# Designing a minibinder against release factor glutamine methyltransferase

The target is release factor glutamine methyltransferase from Alphaproteobacteria.

Target sequence: MQTIGSAILWIETALQQAGIENARFEARLLLCHVLHVETQILIGYPEREIEPAQMDELDSLVQRRCKREPMSHILGEREFWSLPFKVTKDTLTPRPDSETLIEAVLNHIPDQDRPLRVLDMGVGTGCLLLTVLSEYKQASGLGIDISPKALEVAIENATRLGLAARSEFKLGNWAAGIDESFDLVLSNPPYIPKKDKETLAPEVKDFEPDTALFAGEDGLDDYRKLAQCLPNLLKNKAIAVVELGIGQLEDVSSLMVGAGLEVLDAPKDLGAIARCLVIRKKL

Starting binder: SRRAKIREFIRRVRRVPGLPENKARLLIAVLRSGDDRAIRNFLDNDVDEDDPEMREIVREIRELLQ

Every structure and outcome here is computed rather than measured, with effects on binding judged from models of the complex.

## Helix 2 and its neighbours

Q: What does N22M do in the binder's second helix?

A: Predicted binding is reduced. Binder N22 rests against target F25, and with methionine there the binder cannot be placed reliably. A hydrophobic side chain would seem to suit an aromatic neighbour, so this contact does not explain the loss.

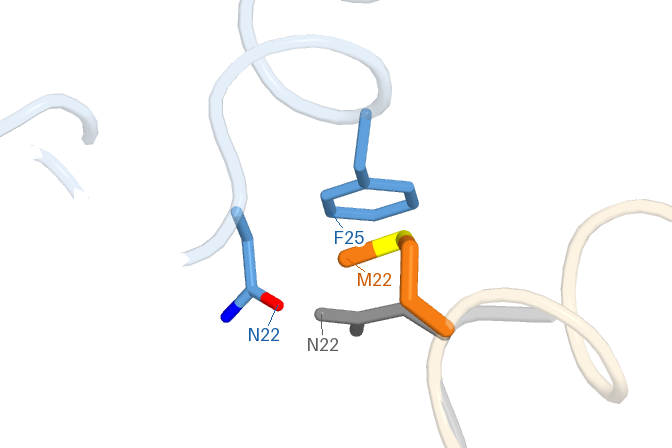
Binder N22M overlaid on the earlier pose near target N22 and F25, with the old side chain gray, the new one orange and target residues blue. Dashes in these pictures mark polar contacts in a single prediction; only those that persist from model to model count as bonds in the text.

Q: How does the binder fare with R7E in helix 1 and A38I in helix 3?

A: It ranks worse. Binder R7 forms a salt bridge with target E103, touches L106 and hydrogen-bonds to N107, while binder A38 sits against target Q40. The mutant's position is uncertain. Glutamate may repel E103, or isoleucine may crowd Q40.

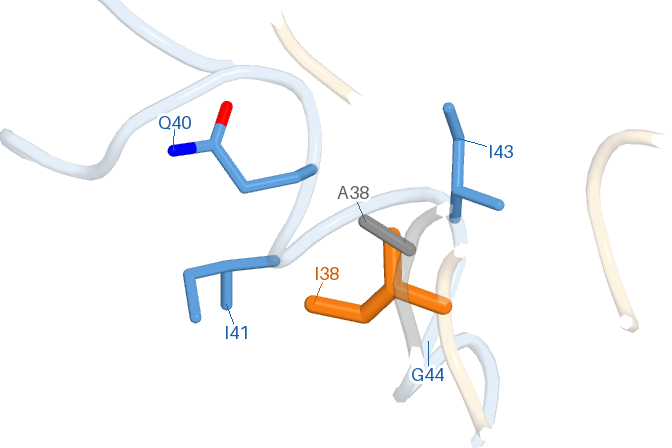
Binder A38I with target Q40, I41, I43 and G44.

Q: What about R32I in helix 2 together with N41M in helix 3?

A: Predicted binding is improved, and this mutant becomes the running best. Binder R32 lies against target W81 and hydrogen-bonds to S82, whereas I32 only grazes S82. Binder M41 gives up asparagine's hydrogen bonds to the backbone of target I43 and G44, but keeps touching I43 and reaches P46, a nonpolar patch that plausibly suits methionine.

Elsewhere, binder R14 gains target W81 and binder N22 gains a hydrogen bond to target N22, while binder R7 and R14 lose salt bridges to target E103 and E99, respectively. Neither substitution can take the credit alone.

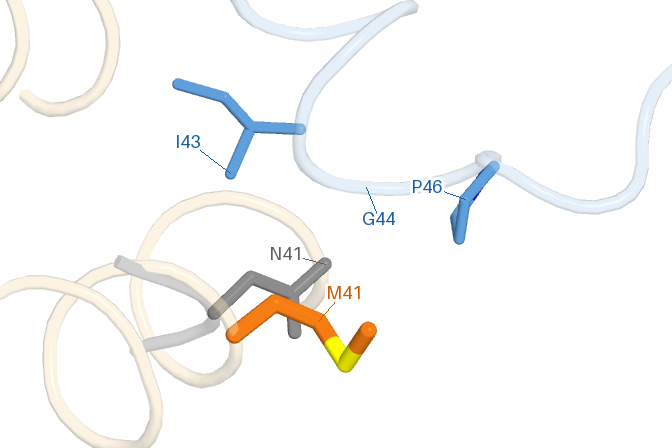
Binder N41M with target I43, G44 and P46.

Q: What follows from R25L in helix 2?

A: The mutant ranks far worse than the running best. Binder R25 lies along target P96 and forms salt bridges with E79 and E99. Leucine cannot pair with either acid, which may be why no dependable complex emerges.

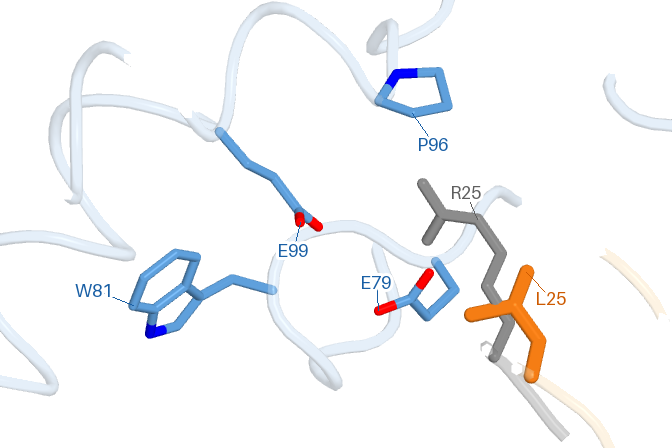
Binder R25L with target E79, W81, P96 and E99.

Q: How does N22M behave alongside I32 and M41?

A: It is again computed to be unfavorable. Binder N22 now hydrogen-bonds to target N22 as well as touching F25. Methionine would forfeit that bond, but the model is too uncertain to establish a cause.

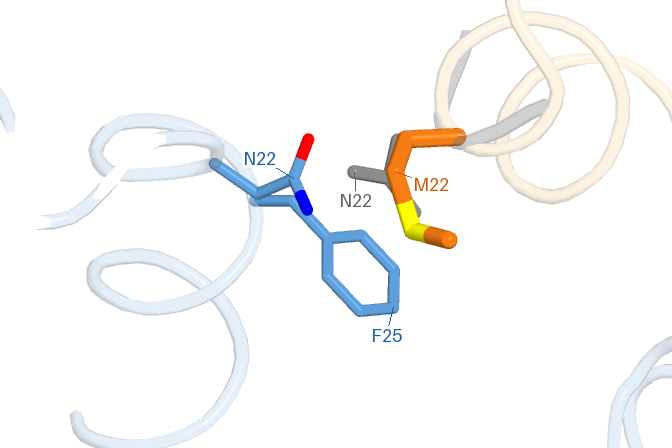
Binder N22M with target N22 and F25.

## Around target R28 and Q40

Q: What is the effect of D46E in helix 3?

A: Predicted binding is essentially unchanged, and D46 stays. Either acid forms a salt bridge with target R28, suggesting some freedom in side-chain length. Binder R25 and L26 lose packing against target E79 and F25, respectively, at no clear cost.

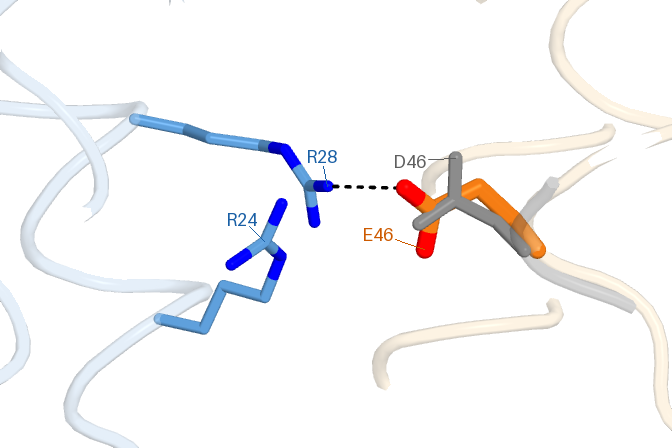
Binder D46E with target R24 and R28.

Q: And A38N, in the same helix?

A: Predicted binding is sharply reduced. Binder A38 tucks against target Q40, and the asparagine mutant has no reliable placement. The site probably leaves little room for a larger, polar group, and crowding would also fit the earlier mutant containing A38I.

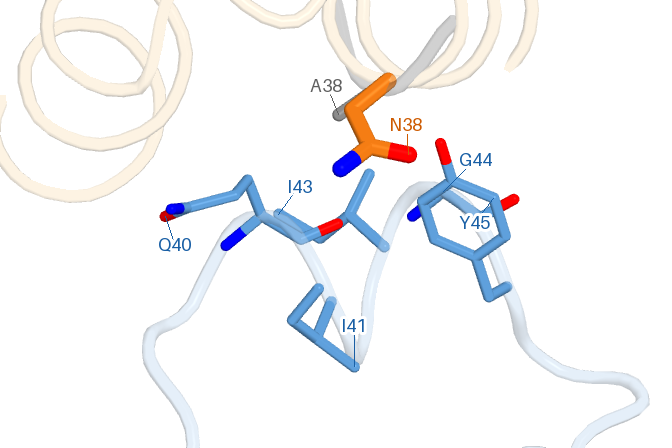
Binder A38N overlaid on the earlier pose near target Q40, I43, G44 and Y45.

Q: What happens with L26E in helix 2?

A: This mutant ranks better and becomes the running best. Binder L26 leans on target F25 and R28. Glutamate keeps the F25 contact and makes a salt bridge with R28. The gain likely comes from serving both neighbours, with a carbon stem for the ring and a negative tip for the arginine.

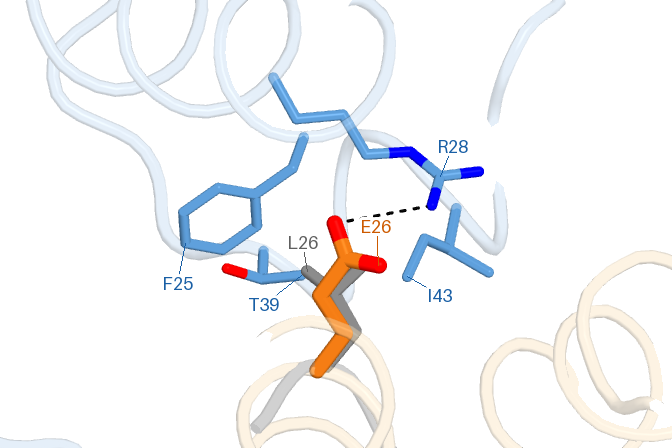
Binder L26E with target F25, R28, T39 and I43.

Q: How do E26H in helix 2 and R37M in helix 3 fare together?

A: The pair is computed to be strongly unfavorable, with no trustworthy complex. Histidine removes the negative charge facing target R28. Binder R37 forms a salt bridge with target E47, hydrogen-bonds to the G44 backbone and lies against G44 and Y45; methionine could supply only the packing. Either loss could matter.

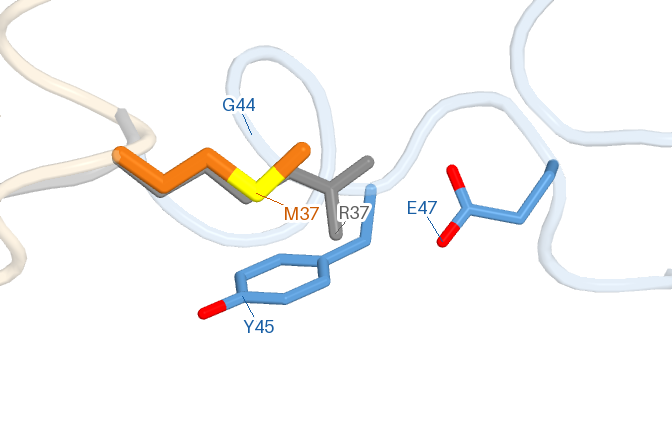
Binder R37M overlaid on the earlier pose near target G44, Y45 and E47.

## The first loop and the surrounding helices

Q: What does P20D do in the loop before helix 2?

A: It ranks about the same and is not kept. Binder P20 has no lasting contact with the target, and aspartate merely brushes target N22, consistent with a position at the interface's edge.

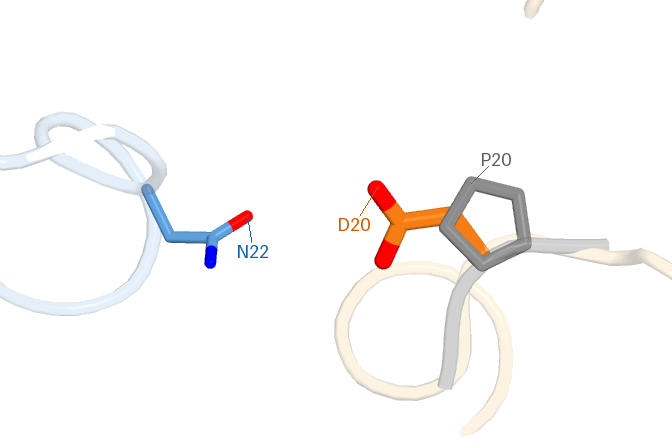
Binder P20D with target N22.

Q: What comes of combining E26V in helix 2 with A38T in helix 3?

A: Predicted binding is greatly reduced, and the binder's placement becomes uncertain. Valine cannot keep the salt bridge to target R28, while threonine adds a branched side chain beside target Q40. Lost charge and crowding are both plausible, but this mutant cannot separate them.

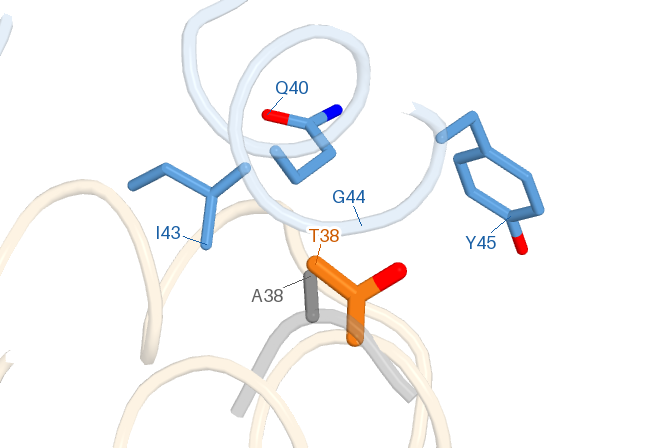
Binder A38T overlaid on the earlier pose near target Q40, I43, G44 and Y45.

Q: How does R14W in helix 1 compare?

A: It ranks far worse, leaving no convincing model. Binder R14 rests on target W81, near the acidic E99 and E103. A flexible, positive side chain may suit that setting better than a bulky, neutral ring system.

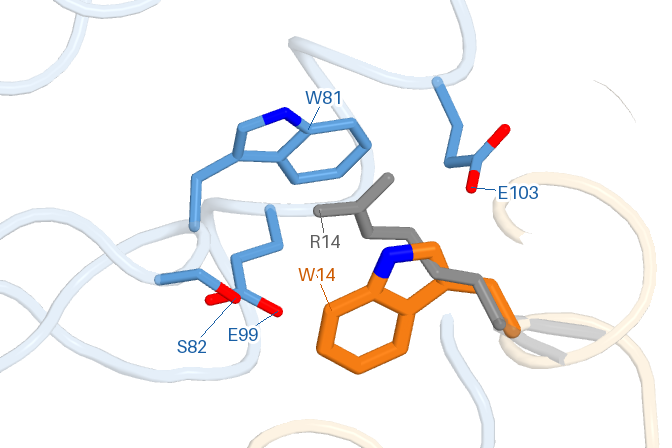
Binder R14W overlaid on the earlier pose near target W81, S82, E99 and E103.

Q: What does N22M do now that helix 2 carries E26?

A: This time predicted binding is about unchanged, and the running best keeps asparagine. Methionine gives up the hydrogen bond to target N22 but nestles against that residue and F25. The bond therefore seems dispensable here, although the contacts do not reveal why the same substitution costs more in the earlier designs.

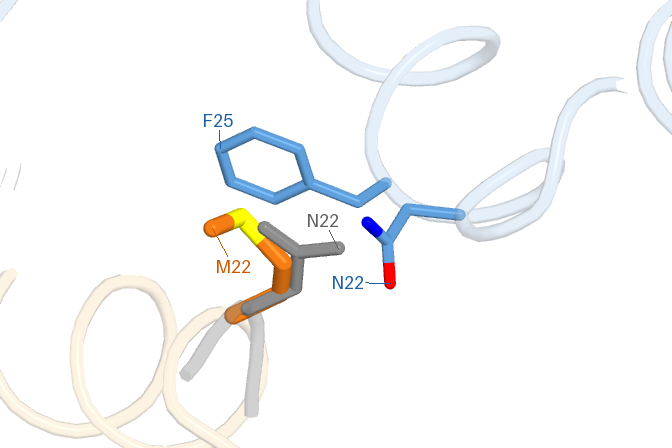
Binder N22M beside target N22 and F25.

## Helix 3 and the rest of the binding face

Q: What is the result of R37A in helix 3?

A: The substitution is computed to be highly unfavorable, and the complex becomes uncertain. Alanine lacks the reach and charge that let binder R37 engage target G44, Y45 and E47. Because it comes alone, this change points to R37 itself as important to the predicted interface.

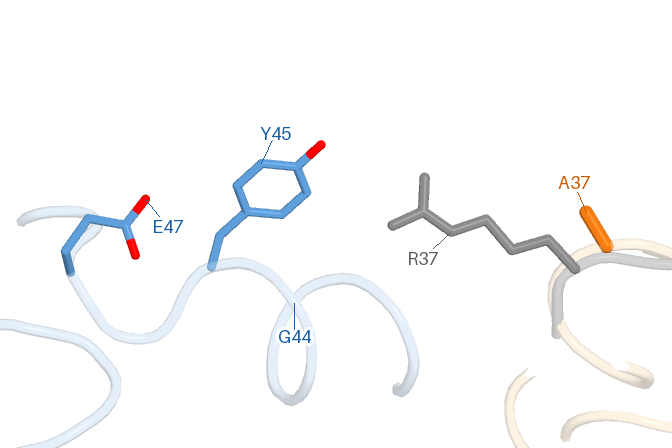
Binder R37A with target G44, Y45 and E47.

Q: What about D46G, further along that helix?

A: Predicted binding is much reduced. In the running best, binder D46 forms salt bridges with target R24 and R28, whereas glycine holds no consistent contact. Binder D35 and R37 also lose packing against target Y45 and G44, respectively. Since glutamate is tolerated in an earlier design, the missing charge is a likely cause, though glycine may also loosen the helix.

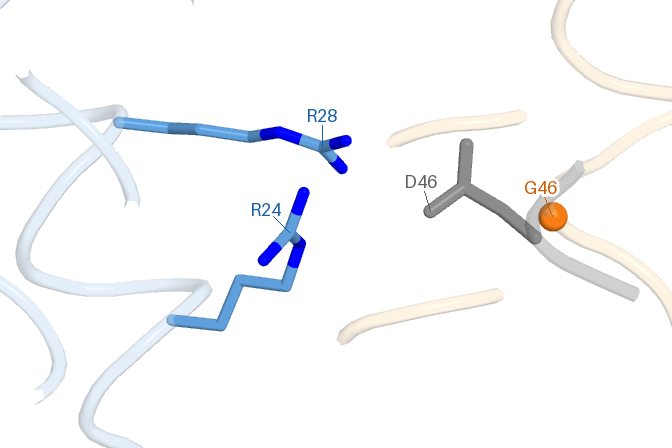
Binder D46G with target R24 and R28.

Q: Where does a mutant with R7M in helix 1 and E26K in helix 2 land?

A: It ranks far worse and cannot be modelled with confidence. Binder R7 has no stable target partner in the running best, while binder E26 pairs with target R28. Lysine would put like charges together, making repulsion a reasonable suspect, but a contribution from R7M cannot be excluded.

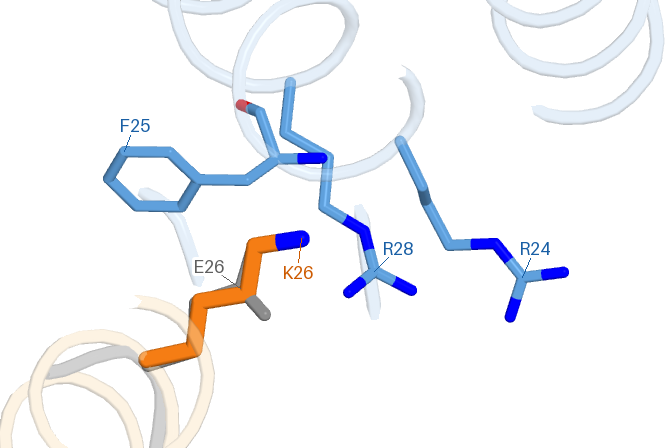
Binder E26K overlaid on the earlier pose near target R24, F25 and R28.

Q: What does L19F do in the binder's first loop?

A: It is computed to be favorable and joins the running best. Neither leucine nor phenylalanine keeps in touch with the target, so direct contacts do not explain the gain. The ring might help settle the binder's own fold, but that is conjecture.

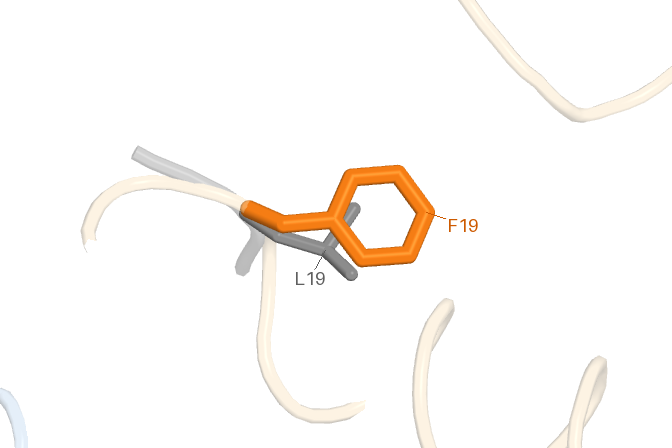
Binder L19F, with no target residue close enough to be drawn.

## What this target wants from a binder

The overall best design carries L19F, L26E, R32I and N41M. It ranks far better than the start, and its interface is predicted with confidence.

Final binder: SRRAKIREFIRRVRRVPGFPENKARELIAVLISGDDRAIRMFLDNDVDEDDPEMREIVREIRELLQ

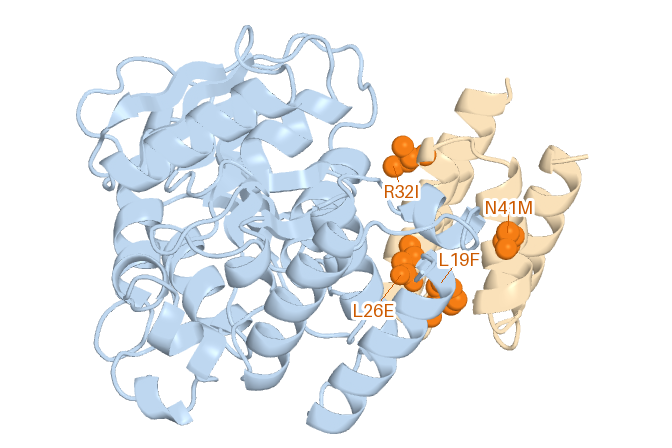
The final complex, with the target pale blue, the binder pale orange and side chains that differ from the start as orange spheres.

The predictions favor charges matched patch by patch. Binder positions 25 and 37 call for arginine, the first facing target E79 and E99, the second reaching target G44, Y45 and E47. Binder positions 26 and 46 suit acids, both pairing with target R28, with position 46 also reaching target R24.

Around these pairs, the models prefer a small alanine at binder position 38 against target Q40, and arginine over tryptophan at binder position 14 beside target W81. Binder M41, which ends up against target G44 and P46, is favored in combination with binder I32. Phenylalanine is preferred at binder position 19 despite having no steady target partner.

The predictions argue against stripping the charge from binder positions 14, 25, 37 or 46, or enlarging position 38. Replacing binder E26 also looks unfavorable, though that evidence comes from double mutants, and methionine at binder position 22 brings no predicted gain in any design tried.